Engineer: The target is the VapC45 PIN like domain-containing protein, and its sequence is: MSSAQDLRLFLDRSSNSKRLAQALRDMGTDVVTIGERYGVKPAETVKDVRWLSEASSEGRICVGADSSILKNELEIAAVLESSARYLLYPNNNLSARQQIERFQGLLPEMLPLIDRPGPWAYKMTPDGLLEVPEAVLRKRLEDRKRRRE
The binder is an antibody Fv, and the starting heavy and light chains, each numbered sequentially, are: VH: DVQLQESGPSLVKPSQTLSLTCSVTGDSDPDDYRSWIRKFPGNRLEYMGYVTYDGYTDYNPSLKSRISITRDTSKNQYYLDLNSVTTEDTATYYCANGQLKYWGQGTLVTVSA VL: DIVLTQSPATLSVTPGNSVSLSCRASQSVGYRYHWYQQKSHESPRLLIKAFLSLASGIPSRFSGSGSGTDFTLSINSVETEDFGMYFCQQSDPGLYTFGGGTKLEIK

Computed backbone of the complex, before any changes:
Amino acid sequence: MSSAQDLRLFLDRSSNSKRLAQALRDMGTDVVTIGERYGVKPAETVKDVRWLSEASSEGRICVGADSSILKNELEIAAVLESSARYLLYPNNNLSARQQIERFQGLLPEMLPLIDRPGPWAYKMTPDGLLEVPEAVLRKRLEDRKRRRE
Amino acid sequence: DVQLQESGPSLVKPSQTLSLTCSVTGDSDPDDYRSWIRKFPGNRLEYMGYVTYDGYTDYNPSLKSRISITRDTSKNQYYLDLNSVTTEDTATYYCANGQLKYWGQGTLVTVSA
Amino acid sequence: DIVLTQSPATLSVTPGNSVSLSCRASQSVGYRYHWYQQKSHESPRLLIKAFLSLASGIPSRFSGSGSGTDFTLSINSVETEDFGMYFCQQSDPGLYTFGGGTKLEIK
């Protein structure tokens, strides 16, 4: 039976908070932040495909607070290409305390996801995890490509 | 609290278009996608499709040639159009949120000559 | 399409007894299924969310089990308010399908 100790996380640039990382570790999860992985300054410019693919190959679920990762062409493409697994706060407006409370309340719903292969993404809503349909992500990607042309 | 309310005609003639409106109040997640579901006589439920906040849709393949779901976020409304109806489309129609946690009361639409 | 088959179609029970309702999928859905209750003249009520999580406000006498193709909704010590229709739903995002339902009625 999966537990928080089997949950391995990667905090992206939008959730790269020492307070959040420590609280997640206190819950028993294995956490790496992008700043810890690459160094504070290189983390600002490391390419999405690189950190997404490395986090995925290490069996880590990504955590973020900026939904643009699922809305912008290059970022959607990187998520899909890397088979990334993502948990997203709905927006950047939550305080660190609110982020911690939300994650803790949703932890039981996350445990079955530990072994689910990517790509997938869930929004961490007050009412539970809400999966973003892969079909929507692919349609957004195609629409963004078409608009660029 | 999120509340959803269906409105539209209760009787539609065969071959016409069934058009329904869902009005949403108390919505705290405008990015949530919105669904239409129907329940046939005999208690069979059928998921019809959804529309996202930015207008992307996906439809039940059995309805794909006849269905259109659209959304007006400025009015907090979304809409169902089902073309070329037959008596087999008689059902109670529900609107619901993406997690299917919040449902409207349902509206019975009868397709009859 | 993923077909969900619920059994039995009707289940008669005396209040206080425990029951189990079955749902079978035509192909694996893992843990991605929901359970709903629908009483006469009401909209469906979510009971069990994907990954066997109990929905908010639902009594603990309800529980889900199983994954893949075979799922069970259990009601421990049925109360009179529990009678009605029960539906399983595969919750693959966007294009859901529902089972045919099980009617739970008083014996």
Nothing here was measured in a laboratory: the structures and the effects on binding are all computed predictions.

Engineer: In CDR-H1, heavy-chain D32 only comes near target K123 and L130, without a firm contact. Does D32→L make this binder a better binder?

Analyst: No, it's predicted to be no different, so the template stays as it is. The new L32 packs against target L130, a sensible pairing of two greasy side chains. Around it, target K123 trades its salt bridge with heavy-chain D29 for one with D31, while heavy-chain Q99 loses a hydrogen bond to the backbone of target L129 and light-chain R32 no longer packs on target R116. Perhaps the gain and the losses roughly cancel.

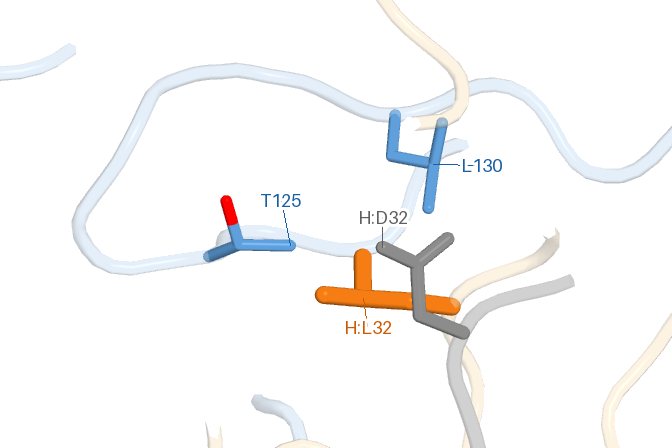
Heavy-chain D32→L, with the old side chain in gray, the new one in orange and target residues T125 and L130 in blue. In every panel, a dashed line is a polar contact in that particular model; the description keeps to bonds found in a majority of the models.

Engineer: Next is heavy-chain Y50 in CDR-H2, which packs on target P133 and V136. Is Y50→R an upgrade?

Analyst: No, a downgrade, by prediction; the template is kept. R50 makes only marginal contact with target P133, and the whole binder settles into a shifted pose. Heavy-chain T52 loses its packing on target V136, and Y53 loses its hydrogen bond to target K71. A likely reason is that a charged side chain suits proline and valine less well than an aromatic ring does.

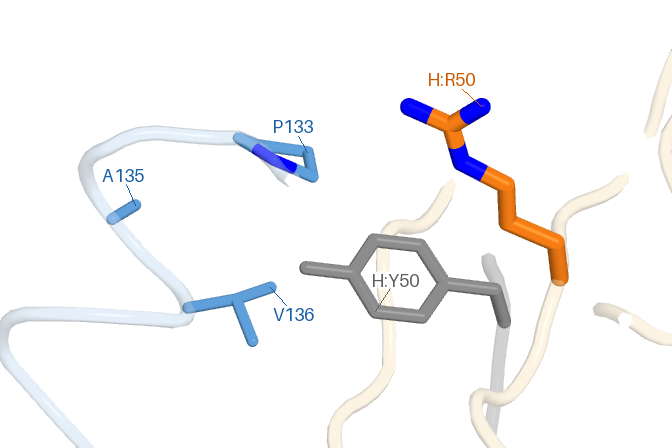
Heavy-chain Y50→R, shown with target residues P133, A135 and V136.

Engineer: The next variant carries two CDR-H2 substitutions, heavy-chain Y53→L and Y56→W. Y53 hydrogen-bonds to target K71. Y56 packs on target K139, R140 and D143, and hydrogen-bonds to D143 and R144. Characterise the effect on binding to the target.

Analyst: Unfavourable: binding is predicted to suffer badly, and neither substitution is carried forward. The model doesn't place the variant with confidence, so its new contacts can't be read. Leucine has no polar group to replace the hydrogen bond from Y53, which may contribute, but the pair can't show which substitution does the damage.

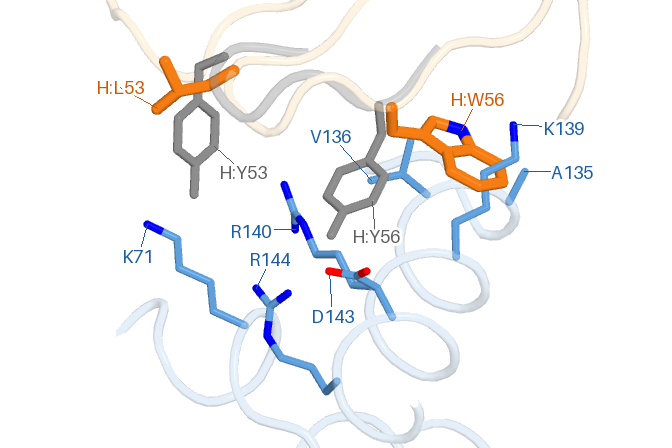
Heavy-chain Y53→L and Y56→W, the variant laid onto the earlier design's pose, with target residues K71, A135, V136, K139, R140, D143 and R144.

Engineer: Heavy-chain Q99, in CDR-H3, hydrogen-bonds to the backbone of target G128 and L129 and packs on L130. How does Q99→H affect this binder compared with the template?

Analyst: It probably outperforms the template, so H99 is carried forward. In the model, H99 swaps the backbone hydrogen bonds for one to target T125, and packs on D127, G128 and L130. The likely advantage is that histidine offers a flat aromatic ring for packing while remaining polar enough to hydrogen-bond.

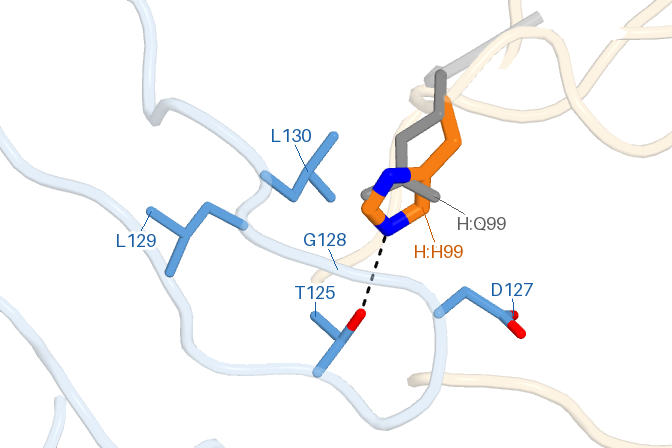
Heavy-chain Q99→H, shown with target residues T125, D127, G128, L129 and L130.

Engineer: With H99 in place, consider heavy-chain D54→W together with light-chain A50→Y. D54, in CDR-H2, forms a salt bridge with target R140; A50, in CDR-L2, lies at the edge of target E109. Can you tell me whether the pair improves or worsens binding to the target?

Analyst: Worsens it, by a large predicted margin, and the template is unchanged. The variant has no reliable predicted placement. Tryptophan carries no charge, so it can't replace the salt bridge to R140, and that may be part of the problem. The larger side chain at light-chain position 50 could also contribute; the two effects aren't separated.

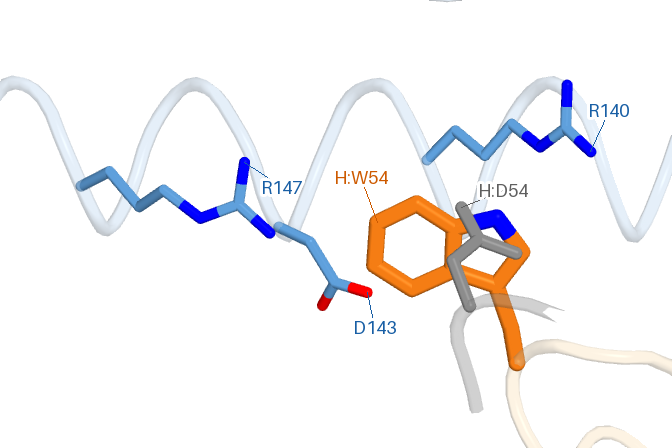
Heavy-chain D54→W, shown with target residues R140, D143 and R147.

Engineer: Another pair: heavy-chain Y56→Q and light-chain F51→W. Y56 still packs on target K139, R140 and D143 and hydrogen-bonds to D143 and R144, while F51, in CDR-L2, packs on target P112. Does this make a better binder?

Analyst: No, a much worse one, according to the prediction, and both substitutions are dropped. Again the model gives no trustworthy placement. Glutamine is polar but has less surface for packing than tyrosine, which may matter at position 56. Whether the tryptophan also hurts remains open.

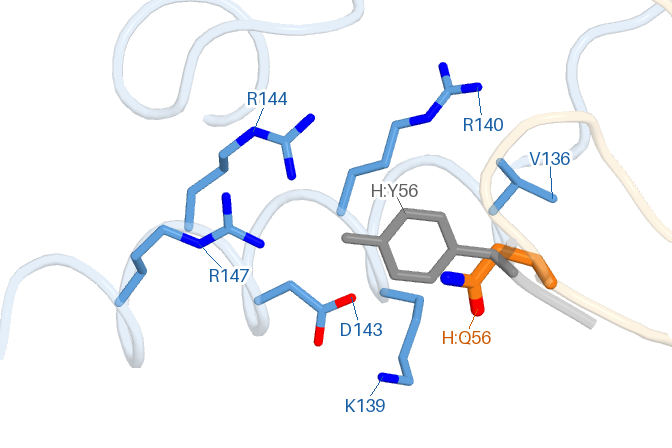
Heavy-chain Y56→Q, shown with target residues V136, K139, R140, D143, R144 and R147.

Engineer: Heavy-chain Y33, in CDR-H1, packs on target L130 and P133. Is Y33→K an upgrade?

Analyst: No, a predicted downgrade, and Y33 stays. K33 only grazes target L130, E131 and P133, and heavy-chain D31 loses its packing on target K123. Lysine's charged, flexible chain is probably a poorer match for leucine and proline than the tyrosine ring, and having acidic E131 nearby doesn't appear to make up for it.

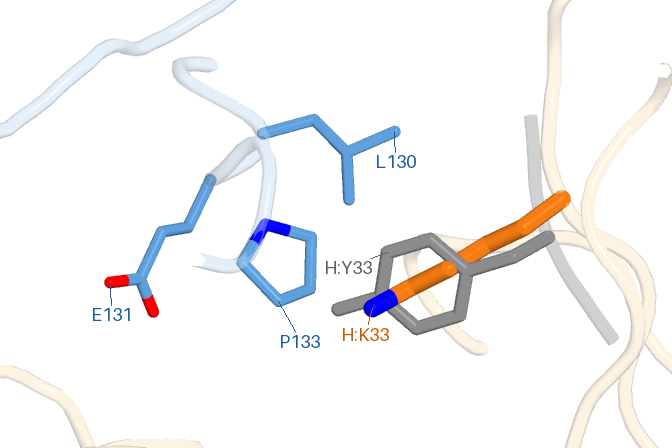
Heavy-chain Y33→K, shown with target residues L130, E131 and P133.

Engineer: Now heavy-chain Y53→S with light-chain R32→N. Y53 hydrogen-bonds to target K71. R32, in CDR-L1, sits close to target R116, which has the same charge. Characterise the effect on binding.

Analyst: Unfavourable: binding is predicted to suffer heavily, and the template holds. Neither S53 nor N32 keeps a steady contact with the target. Serine is much smaller than tyrosine and may simply fall short of K71. Removing the like charge near R116 doesn't rescue the variant, though its separate effect is unknown.

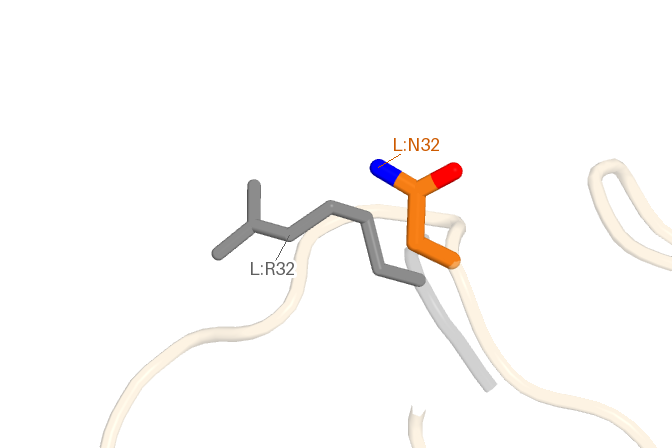
Light-chain R32→N, the old binder laid onto the new pose, with no target residue close enough to be drawn.

Engineer: Heavy-chain D29, in CDR-H1, forms a salt bridge with target K123. How does D29→R compare with the template?

Analyst: It probably underperforms the template, so D29 remains. R29 finds no lasting contact and the pose moves. Heavy-chain P30 now packs on target P90, T125 and P126, but D31 loses its salt bridge with target K71 and Y50 its packing on V136. The simplest inference is charge: arginine would repel K123 where aspartate attracts it.

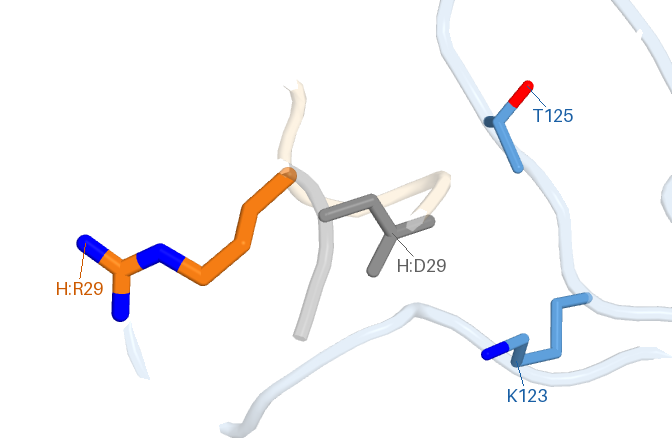
Heavy-chain D29→R, shown with target residues K123 and T125.

Engineer: Next come heavy-chain D31→I and Y56→V together. D31 has a salt bridge with target K71, and also packs on K123 and hydrogen-bonds to it through its own backbone. Y56 has the same packing and hydrogen bonds as before. Does the pair improve or worsen binding to the target?

Analyst: Worsens it, by prediction, and neither is adopted. I31 keeps the backbone hydrogen bond and the packing on K123 but loses the salt bridge to K71, as an uncharged side chain must. V56 packs on target V136 and K139 only, and heavy-chain T57 loses its backbone hydrogen bond to K139. The lost charge at position 31 is a plausible cause, but valine's share can't be isolated.

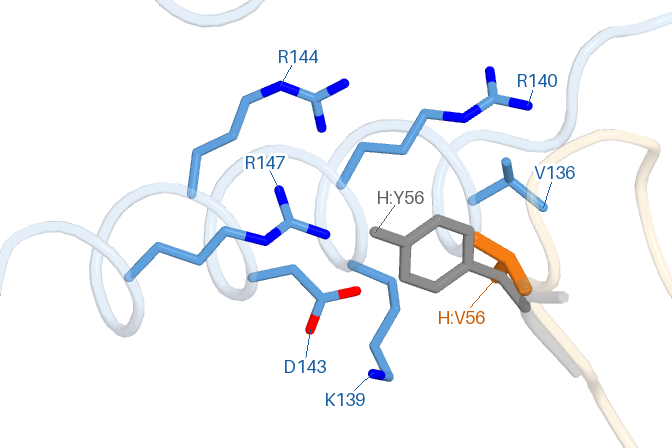
Heavy-chain Y56→V, shown with target residues V136, K139, R140, D143, R144 and R147.

Engineer: Light-chain P93, in CDR-L3, packs on target E131 and P133. Does P93→L make a better binder?

Analyst: No, it's predicted to be about the same, and the template keeps P93. L93 has no steady contact with the target, and light-chain K49 loses its hydrogen bond to the backbone of target D127. The contacts alone don't explain why these losses cost so little.

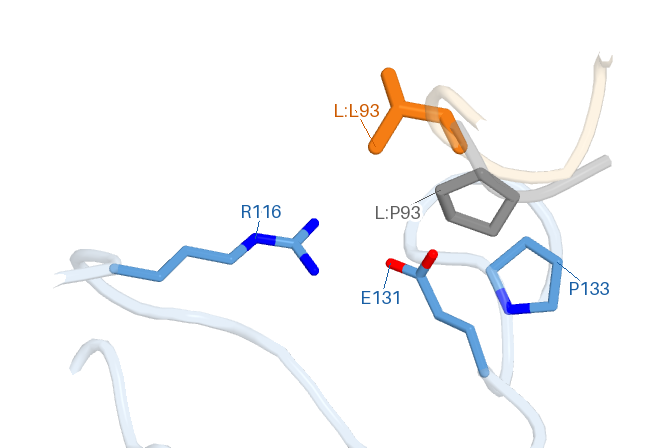
Light-chain P93→L, shown with target residues R116, E131 and P133.

Engineer: Back to heavy-chain Y56, with its packing on target K139, R140 and D143 and its hydrogen bonds to D143 and R144. Is Y56→I, on its own, an upgrade?

Analyst: Yes, a predicted upgrade, and I56 joins H99 in the template. I56 gives up the hydrogen bonds but packs on target V136, K139 and R140. Its greasy, branched side chain probably suits V136 and the carbon-rich stretches of the two basic side chains. The gain comes even though light-chain K49 loses its salt bridge with target E109.

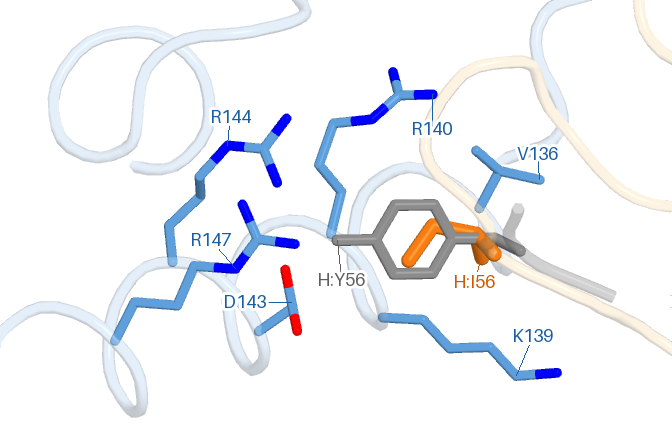
Heavy-chain Y56→I, shown with target residues V136, K139, R140, D143, R144 and R147.

Engineer: Heavy-chain D31 holds its salt bridge with target K71. Characterise the effect of D31→E.

Analyst: Neutral: predicted binding is essentially unaltered, and D31 stays. E31 makes the same salt bridge with K71, presumably because glutamate has the same charge on a slightly longer side chain.

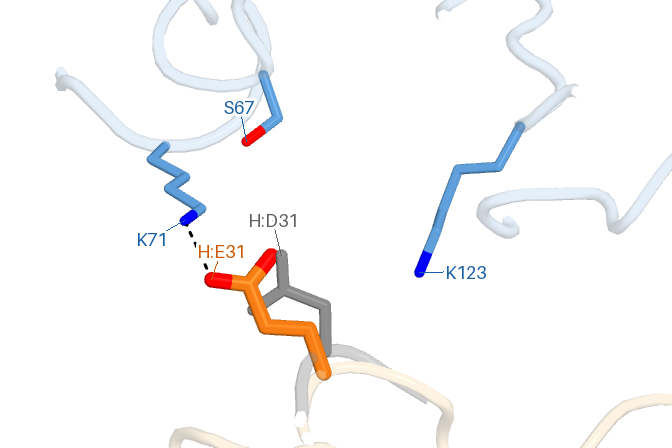
Heavy-chain D31→E, shown with target residues S67, K71 and K123.

Engineer: Consider heavy-chain P30→T, in CDR-H1, with light-chain G94→D, in CDR-L3. Neither original residue has a steady contact with the target. How does the pair compare with the template?

Analyst: It probably outperforms the template, and both substitutions are carried forward. Neither T30 nor D94 touches the target steadily. The changes appear elsewhere: light-chain K49 regains its salt bridge with target E109, and F51 packs on L113 and Y122, while P93 loses its packing on E131. How the substitutions lead to this isn't clear from the contacts, nor is which one matters.

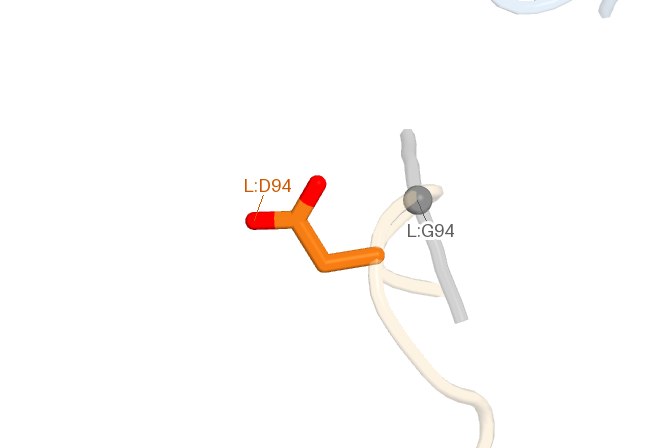
Light-chain G94→D, with no target residue close enough to be drawn.

Engineer: Which design is the overall best, then?

Analyst: The one with heavy-chain P30→T, Y56→I and Q99→H plus light-chain G94→D. It is predicted to bind far better than the starting design, and its modelled interface is confident. Its sequences are: VH: DVQLQESGPSLVKPSQTLSLTCSVTGDSDTDDYRSWIRKFPGNRLEYMGYVTYDGITDYNPSLKSRISITRDTSKNQYYLDLNSVTTEDTATYYCANGHLKYWGQGTLVTVSA VL: DIVLTQSPATLSVTPGNSVSLSCRASQSVGYRYHWYQQKSHESPRLLIKAFLSLASGIPSRFSGSGSGTDFTLSINSVETEDFGMYFCQQSDPDLYTFGGGTKLEIK

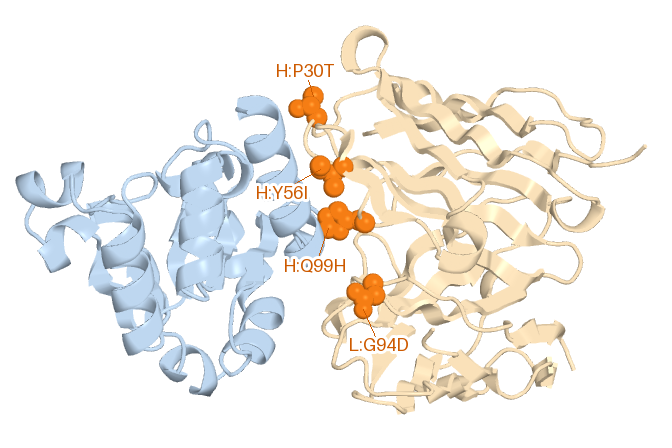
The whole final complex, with the target in pale blue, the binder in pale orange and the side chains that differ from the start as orange spheres.

Engineer: What does this target want from a binder?

Analyst: The predictions favor acids facing its basic patch. In the final model, heavy-chain D29 pairs with target K123, D31 with K71, D54 with R140 and R144, and D58 with K139. Reversing the charge at 29 is predicted to hurt, while glutamate serves as well as aspartate at 31. Losing the acid at 31 or 54 coincides with weaker predicted binding, but only in paired variants.

Beside that patch, target V136 favors packing. Isoleucine is the best choice tried at heavy-chain 56; tryptophan, glutamine and valine appear only in losing pairs, so their own effects are uncertain. Tyrosine is preferred to arginine at 50 and to lysine at 33, so avoid placing a positive charge at either. Keeping tyrosine at 53, near K71, looks prudent, since both variants that replace it fare far worse, each with a second substitution.

At heavy-chain 99, histidine is favored over glutamine, combining packing with a hydrogen bond to target T125. On the light chain, F51 packs on a greasy area including target P112, L113 and Y122, and K49 pairs with acidic E109. Heavy-chain K101 does likewise with D127. Those lysines are untested, but their charges fit. Light-chain 93 looks tolerant, at least of leucine.